The starting design is a nanobody (VHH) modelled against the HTH-type transcriptional regulator ImmR from Bacteroidota, which it meets mainly through CDR2, CDR3 and nearby framework residues.

Target sequence: METQALKELGRIIREKREEKGLTQIEVADKAELDRNYIGMVERGERNPSYLSLIKIAKGLNITVDQLIKP

Starting nanobody: QVQLVESVGGLVQPGDSLRLSCAASGPTSSIKGVAWFRQVPGKEREFVSHITRNGLRIYADSVEGRFTISRDSAKRTVYLQMNTLAPEDTAAYYCAAITGGYRYLFEPIGYDSWGQGTLVTVSS

Computed backbone of the complex, before any changes:
């Protein structure tokens, strides 16, 4: 159940990143997160905290509500 | 209108655990997400945790690893399991729901239904 939700979150993050033409490293650098972190999140291997989600959204220049669906 | 009722909080010792519940009634199918916030007197309500309709669980960094949000859909109830409680966790705890636009998940302004609040005191 939660694993499926983490995979869906990762899929959305990858989609938004690819739409912006950014690499995982570029997003991590802009978000001030570890360079491997974006890849781990995109694969559903990490559950980002609320601050990490805010940082990822800022690194993608989108709002956090575009990453998290009801 | 969705109505939310929190369980009674309590007075506990450092290191103790406590579980809060938030029972929802009314048109609960309109709920898009549920969160817990907490408020220390004289401060703004601060985000604690959120659970999405599809089960994604989001935590404030200060509680991650100690608190767990969960849901029992059959009972229309969301829980907050609080482990390893410390004096800084002392606050009024509120559950809140989003039934309108799904925005501002980490801010009180994003929530249109609120419980009455319940006091959790961790002795120092």
């Amino acid at each position: 159940m939660e694993t499926q939700a983490l995979k869906e979150l990762g899929r959305i993050i990858r989609e938004k990143r690819e739409e912006k033409g950014l690499t995982q490293i570029e997003v991590a650098d802009k978000a001030e997160l570890d360079r491997n972190y974006i890849g781990m999140v995109e694969r559903g291997e990490r559950n980002p905290s609320y601050l990490s989600l805010i940082k990822i959204a800022k690194g993608l220049n989108i709002t956090v509500d575009q990453l998290i669906k009801p | 209108q969705v109505q939310l009722v929190e369980s009674v909080g309590g007075l506990v010792q450092p290191g103790d655990s406590l579980r809060l519940s938030c029972a929802a009634s009314g048109p609960t199918s309109s709920i898009k997400g549920v969160a817990w916030f907490r408020q220390v007197p004289g401060k703004e309500r601060e985000f604690v945790s959120h659970i999405t309709r599809n089960g994604l669980r989001i935590y404030a960094d200060s509680v991650e690893g100690r608190f767990t949000i969960s849901r029992d859909s059959a009972k229309r109830t969301v829980y907050l399991q609080m482990n390893t409680l410390a004096p800084e966790d002392t606050a009024a705890y509120y559950c809140a729901a989003i039934t309108g636009g799904y925005r501002y998940l980490f801010e009180p302004i994003g929530y249109d239904s609120w419980g009455q609040g319940t006091l959790v005191t961790v002795s120092s």

Numbering runs sequentially along each chain and follows no antibody scheme. Every structure and effect on binding described here is computed, not measured.

In the binder's CDR2, L56 rests against target A5, L9 and I68, and I58 against target Y50, L53 and I68. The backbones of binder R57 and Y59 hydrogen-bond to target N47 and the target Y50 backbone, respectively. In CDR3, F106 meets target Y50, I54 and V64, L105 touches target I68, and Y102 lies along the target's last three residues, I68 to P70. Elsewhere, binder K32 touches target P70, binder F47 touches target Y50, and binder D61 hydrogen-bonds to target S49 and the L51 backbone.

## Variant 1: F106Y

Binder F106 sits against target Y50, I54 and V64. What happens when F106Y adds a hydroxyl to its ring?

Prediction: Predicted binding is much weaker, and the variant has no reliable pose. The hydroxyl may be costly to bury among these largely nonpolar side chains. The starting design remains the baseline.

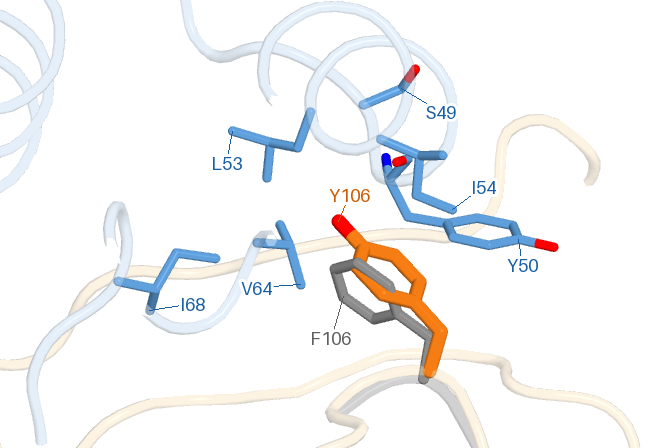
F106Y overlaid on the earlier pose, with the old side chain in gray, the new one in orange and target residues, including Y50, I54 and V64, in blue. Dashes in these pictures mark polar contacts in a single prediction; the text follows the consensus of the predictions, so the two can differ.

## Variant 2: F106R

How does F106R fare, putting a flexible, positively charged side chain where the binder's ring meets target Y50, I54 and V64?

Prediction: The substitution is expected to reduce affinity sharply. No convincing complex forms, probably because a charge replaces hydrophobic packing.

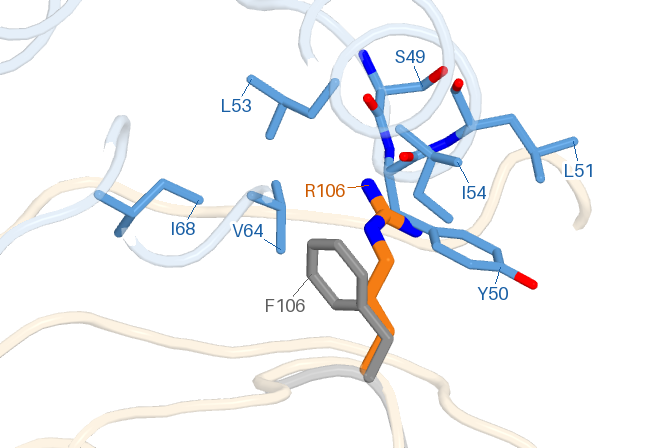
F106R overlaid on the earlier pose, near target Y50, I54 and V64.

## Variant 3: T52L

T52, in the binder's CDR2, only grazes target I68 and K69. What does the larger, nonpolar side chain of T52L do?

Prediction: It is predicted to be helpful, and T52L enters the baseline. L52 itself only brushes target I68, but other contacts shift. Binder R57, E64 and F106 gain contacts with target E2, S49 and I68, respectively, while binder K32 leaves target P70 and binder I58 leaves target I68. The benefit may come from this resettling.

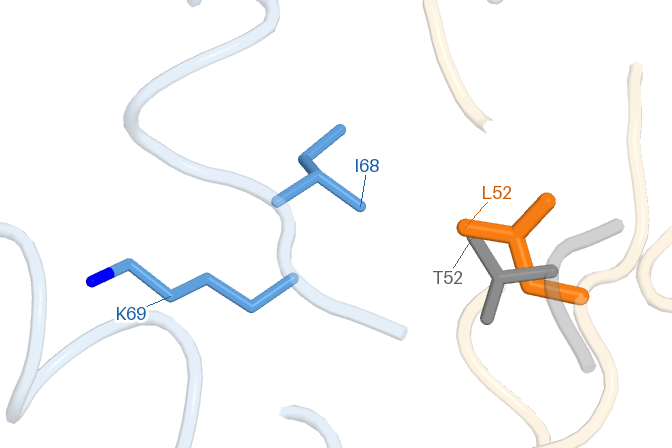
T52L beside target I68 and K69.

## Variant 4: L105E

Binder L105, in CDR3, leans on target I68. What follows when L105E makes it acidic?

Prediction: A large loss of affinity is expected, and the binder cannot be placed with confidence. Target I68 offers a carboxylate no polar partner, which likely explains the loss.

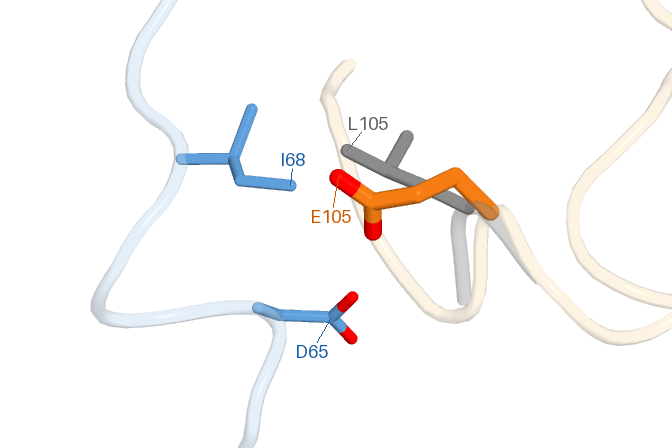
L105E overlaid on the earlier pose, near target D65 and I68.

## Variant 5: N54H

Binder N54, in CDR2, makes only glancing contact with target M1 and A5. What changes with the ring introduced by N54H?

Prediction: Predicted binding is weaker, so N54 stays. H54 reaches target P70, while binder R57 loses its packing against target E2. The trade may be unfavorable, though the contacts give no clear explanation.

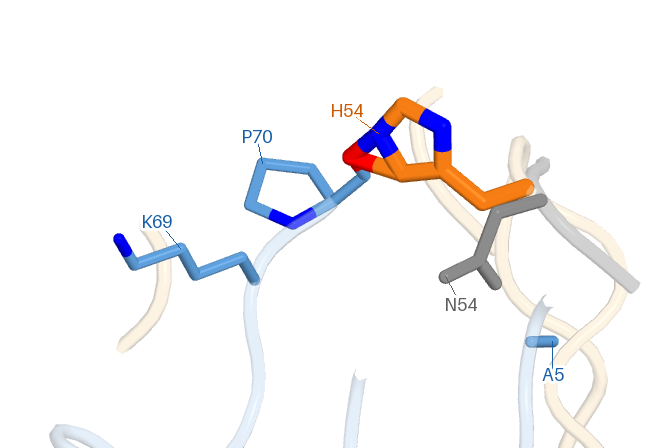
N54H with target A5, K69 and P70.

## Variant 6: L56I

In the baseline, CDR2 residue L56 contacts target A5 and I68. Does it matter if L56I moves the side chain's branch point?

Prediction: The change is predicted to be very harmful, leaving no dependable pose. Both residues are hydrophobic and equal in size, so shape is the likely cause: isoleucine branches next to the backbone and may fit the loop poorly.

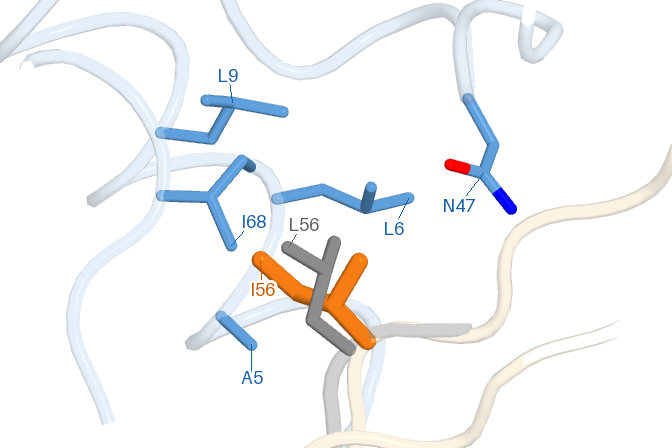
L56I among target A5, L6, L9, N47 and I68.

## Variant 7: N54D

Binder N54 lies just within reach of target M1 and A5. What is the effect of N54D, which keeps the shape and adds a negative charge?

Prediction: Affinity is expected to fall steeply, and no trustworthy pose emerges. Such light contacts do not explain this, although the charge or the loss of a hydrogen-bond donor could unsettle the loop.

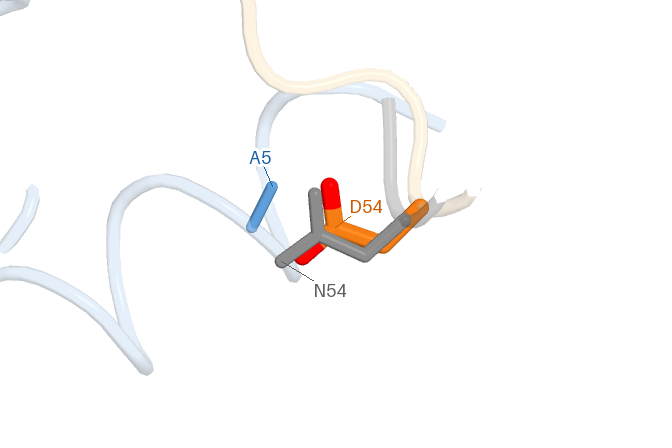
N54D overlaid on the earlier pose, near target A5.

## Variant 8: F106V

Binder F106 now touches target Y50, L53, V64 and I68. How does the smaller hydrophobic side chain of F106V compare?

Prediction: Predicted binding is far weaker, with no well-defined complex. Valine is probably too short to span the patch that the ring covers.

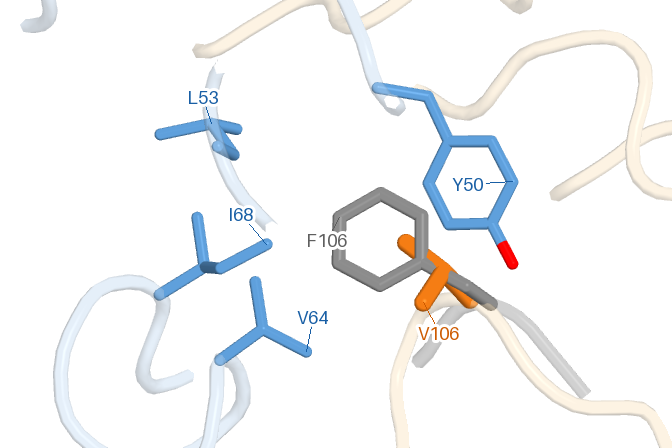
F106V facing target Y50, L53, V64 and I68.

## Variant 9: Y102G

Binder Y102, in CDR3, lies along target I68, K69 and P70. What happens when Y102G removes its side chain?

Prediction: The substitution is expected to enhance affinity and joins T52L in the baseline. G102 hardly touches target I68 and P70, but binder K32 and L52 now press on P70, and binder R103 forms a salt bridge with target D65. Binder R57 loses its packing against target E2. Removing the ring may let the target's tail settle against neighboring binder residues.

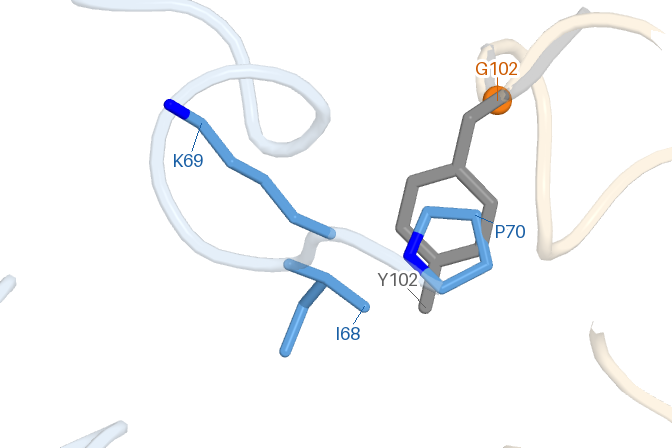
Y102G beside target I68, K69 and P70.

## Variant 10: L56R

Binder L56 rests on target A5 and I68. What does L56R, longer and positively charged, do here?

Prediction: It is predicted to be strongly harmful, and the binder finds no reliable placement. Arginine likely matches neither the shape nor the nonpolar character of this site.

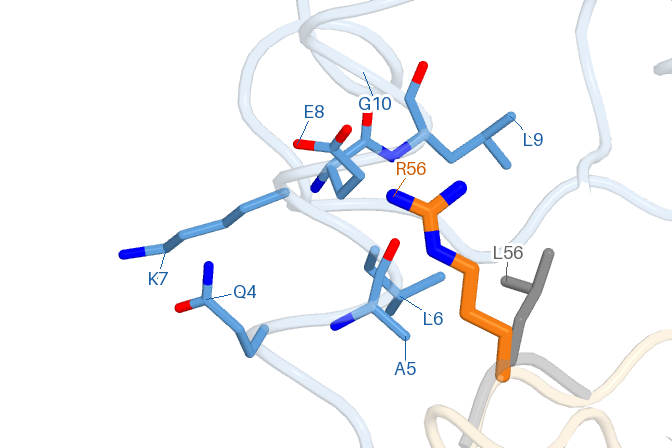
L56R overlaid on the earlier pose, near target residues Q4 to G10.

## Variant 11: R57Q

In the current baseline, binder R57 in CDR2 forms a salt bridge with target E2 and a backbone hydrogen bond to target N47. What if R57Q removes the charge?

Prediction: The substitution is predicted to be harmless but brings no gain, so R57 stays. Q57 loses the salt bridge and keeps the backbone bond, suggesting that the charge pair contributes little.

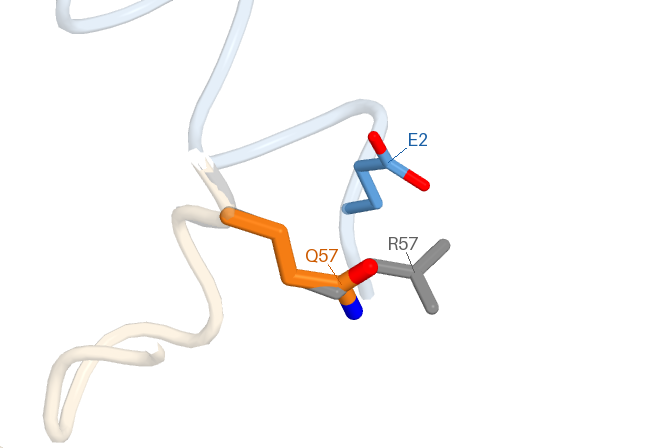
R57Q near target E2.

## Variant 12: L52G

Binder L52 now sits against target P70. How does the design respond when L52G takes that side chain away?

Prediction: Predicted binding becomes much weaker. G52 only skims target P70, and binder F106 loses target I68, although binder L56 gains target L9. Leucine's bulk probably helps hold the target's tail in place.

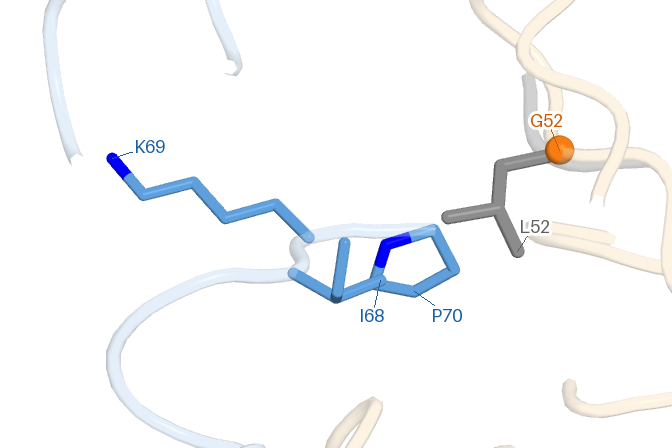
L52G with target I68, K69 and P70.

## Variant 13: L105F

Binder L105 contacts target I68 and P70. What comes of placing an aromatic ring there with L105F?

Prediction: Predicted binding is stronger, and L105F is carried forward with T52L and Y102G. F105 lies against target D65, I68 and P70, and its backbone hydrogen-bonds to D65. Binder N54 gains a hydrogen bond to the target K69 backbone and a contact with P70. Binder R103 and Y104 give up their bonds to target D65, and binder L56 leaves target I68. Broader coverage of the tail plausibly outweighs these losses.

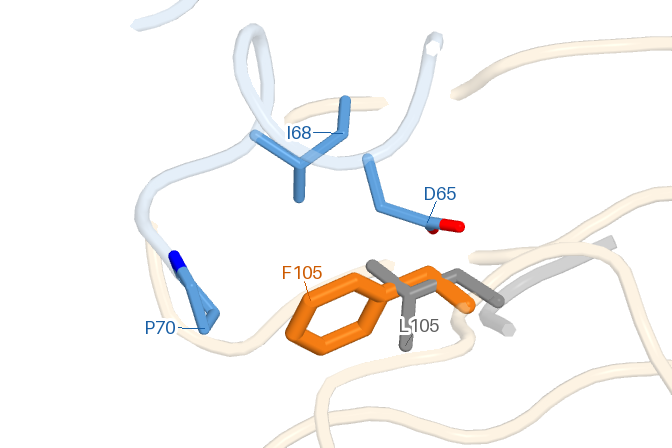
L105F beside target D65, I68 and P70.

## Variant 14: I58M

Binder I58, in CDR2, nestles against target Y50 and L53. What does the unbranched side chain of I58M change?

Prediction: It is expected to reduce affinity greatly. M58 keeps target L53 but exchanges Y50 for P48, while binder Y104 regains its backbone bond to target D65. Losing isoleucine's compact fit against Y50 may be the main cost.

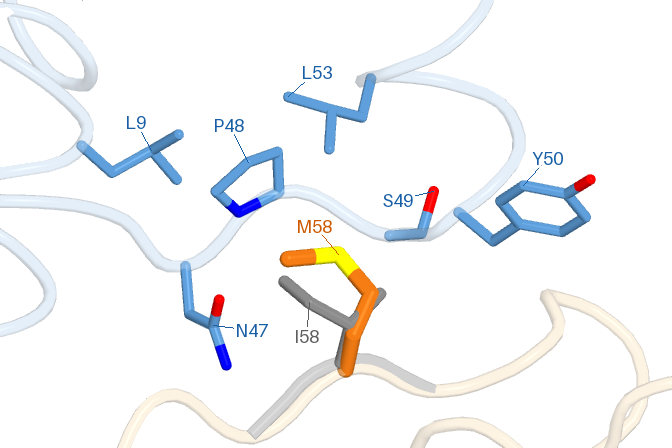
I58M near target P48, Y50 and L53.

## Variant 15: F106W

Binder F106 meets target Y50, V64 and I68 in this baseline. How does the larger ring system of F106W fare?

Prediction: The substitution is predicted to be very harmful. W106 keeps those partners and adds target D65, but binder L52 and N54 lose target P70, and N54 loses its bond to target K69. The extra bulk may shift the tail away from CDR2.

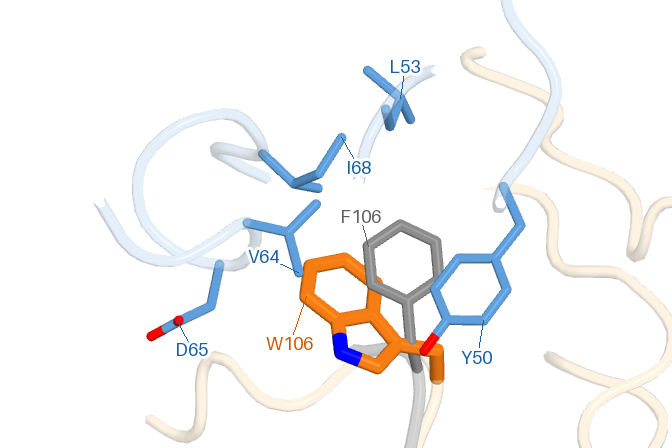
F106W among target Y50, L53, V64, D65 and I68.

## Variant 16: L52R

Binder L52 rests against target P70. What happens when L52R brings a positive charge to this contact?

Prediction: Much weaker binding is expected, with no credible pose, so L52 stays. A long, charged side chain probably suits the nonpolar proline ring poorly.

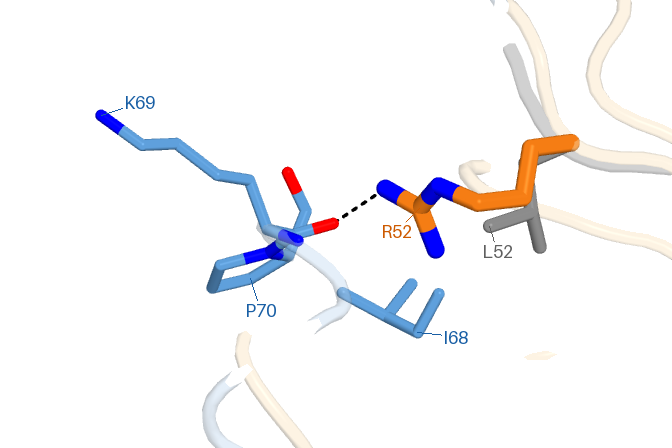
L52R beside target I68, K69 and P70.

## The resulting design

The best design carries T52L, Y102G and L105F. Its interface is modelled with confidence, and its predicted binding is far stronger than that of the start.

Final nanobody: QVQLVESVGGLVQPGDSLRLSCAASGPTSSIKGVAWFRQVPGKEREFVSHILRNGLRIYADSVEGRFTISRDSAKRTVYLQMNTLAPEDTAAYYCAAITGGGRYFFEPIGYDSWGQGTLVTVSS

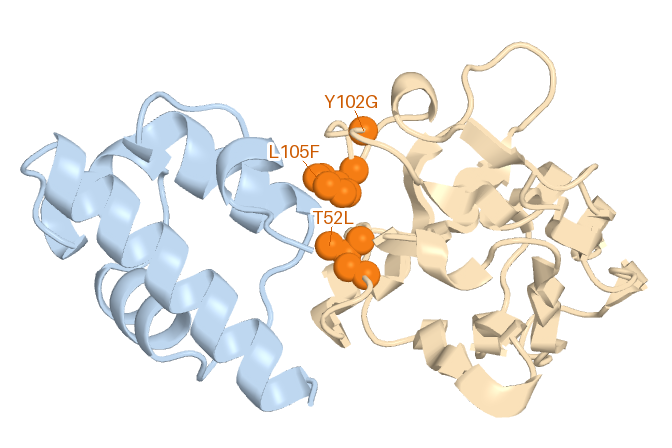
The whole final complex, with the target in pale blue, the binder in pale orange and the side chains that differ from the start as orange spheres.

## What does this target want from a binder?

The predictions favor closely fitted hydrophobic side chains: binder F106 against target Y50, V64 and I68, binder I58 against target Y50 and L53, and binder L56 against target A5. Even conservative replacements at these positions are predicted to be very harmful. Hydrogen bonds from binder Y59 and D61 to target S49 through L51 appear in both the starting and final designs, though no variant tests them.

Around the target's tail, the predictions favor leucine at binder position 52, phenylalanine at 105 and asparagine at 54, with glycine at 102 apparently making room. The charge at binder position 57 seems dispensable. They argue against the charged residues tried at binder positions 52, 54, 56, 105 and 106, against stripping the side chain from 52, and against making 106 smaller, larger or more polar.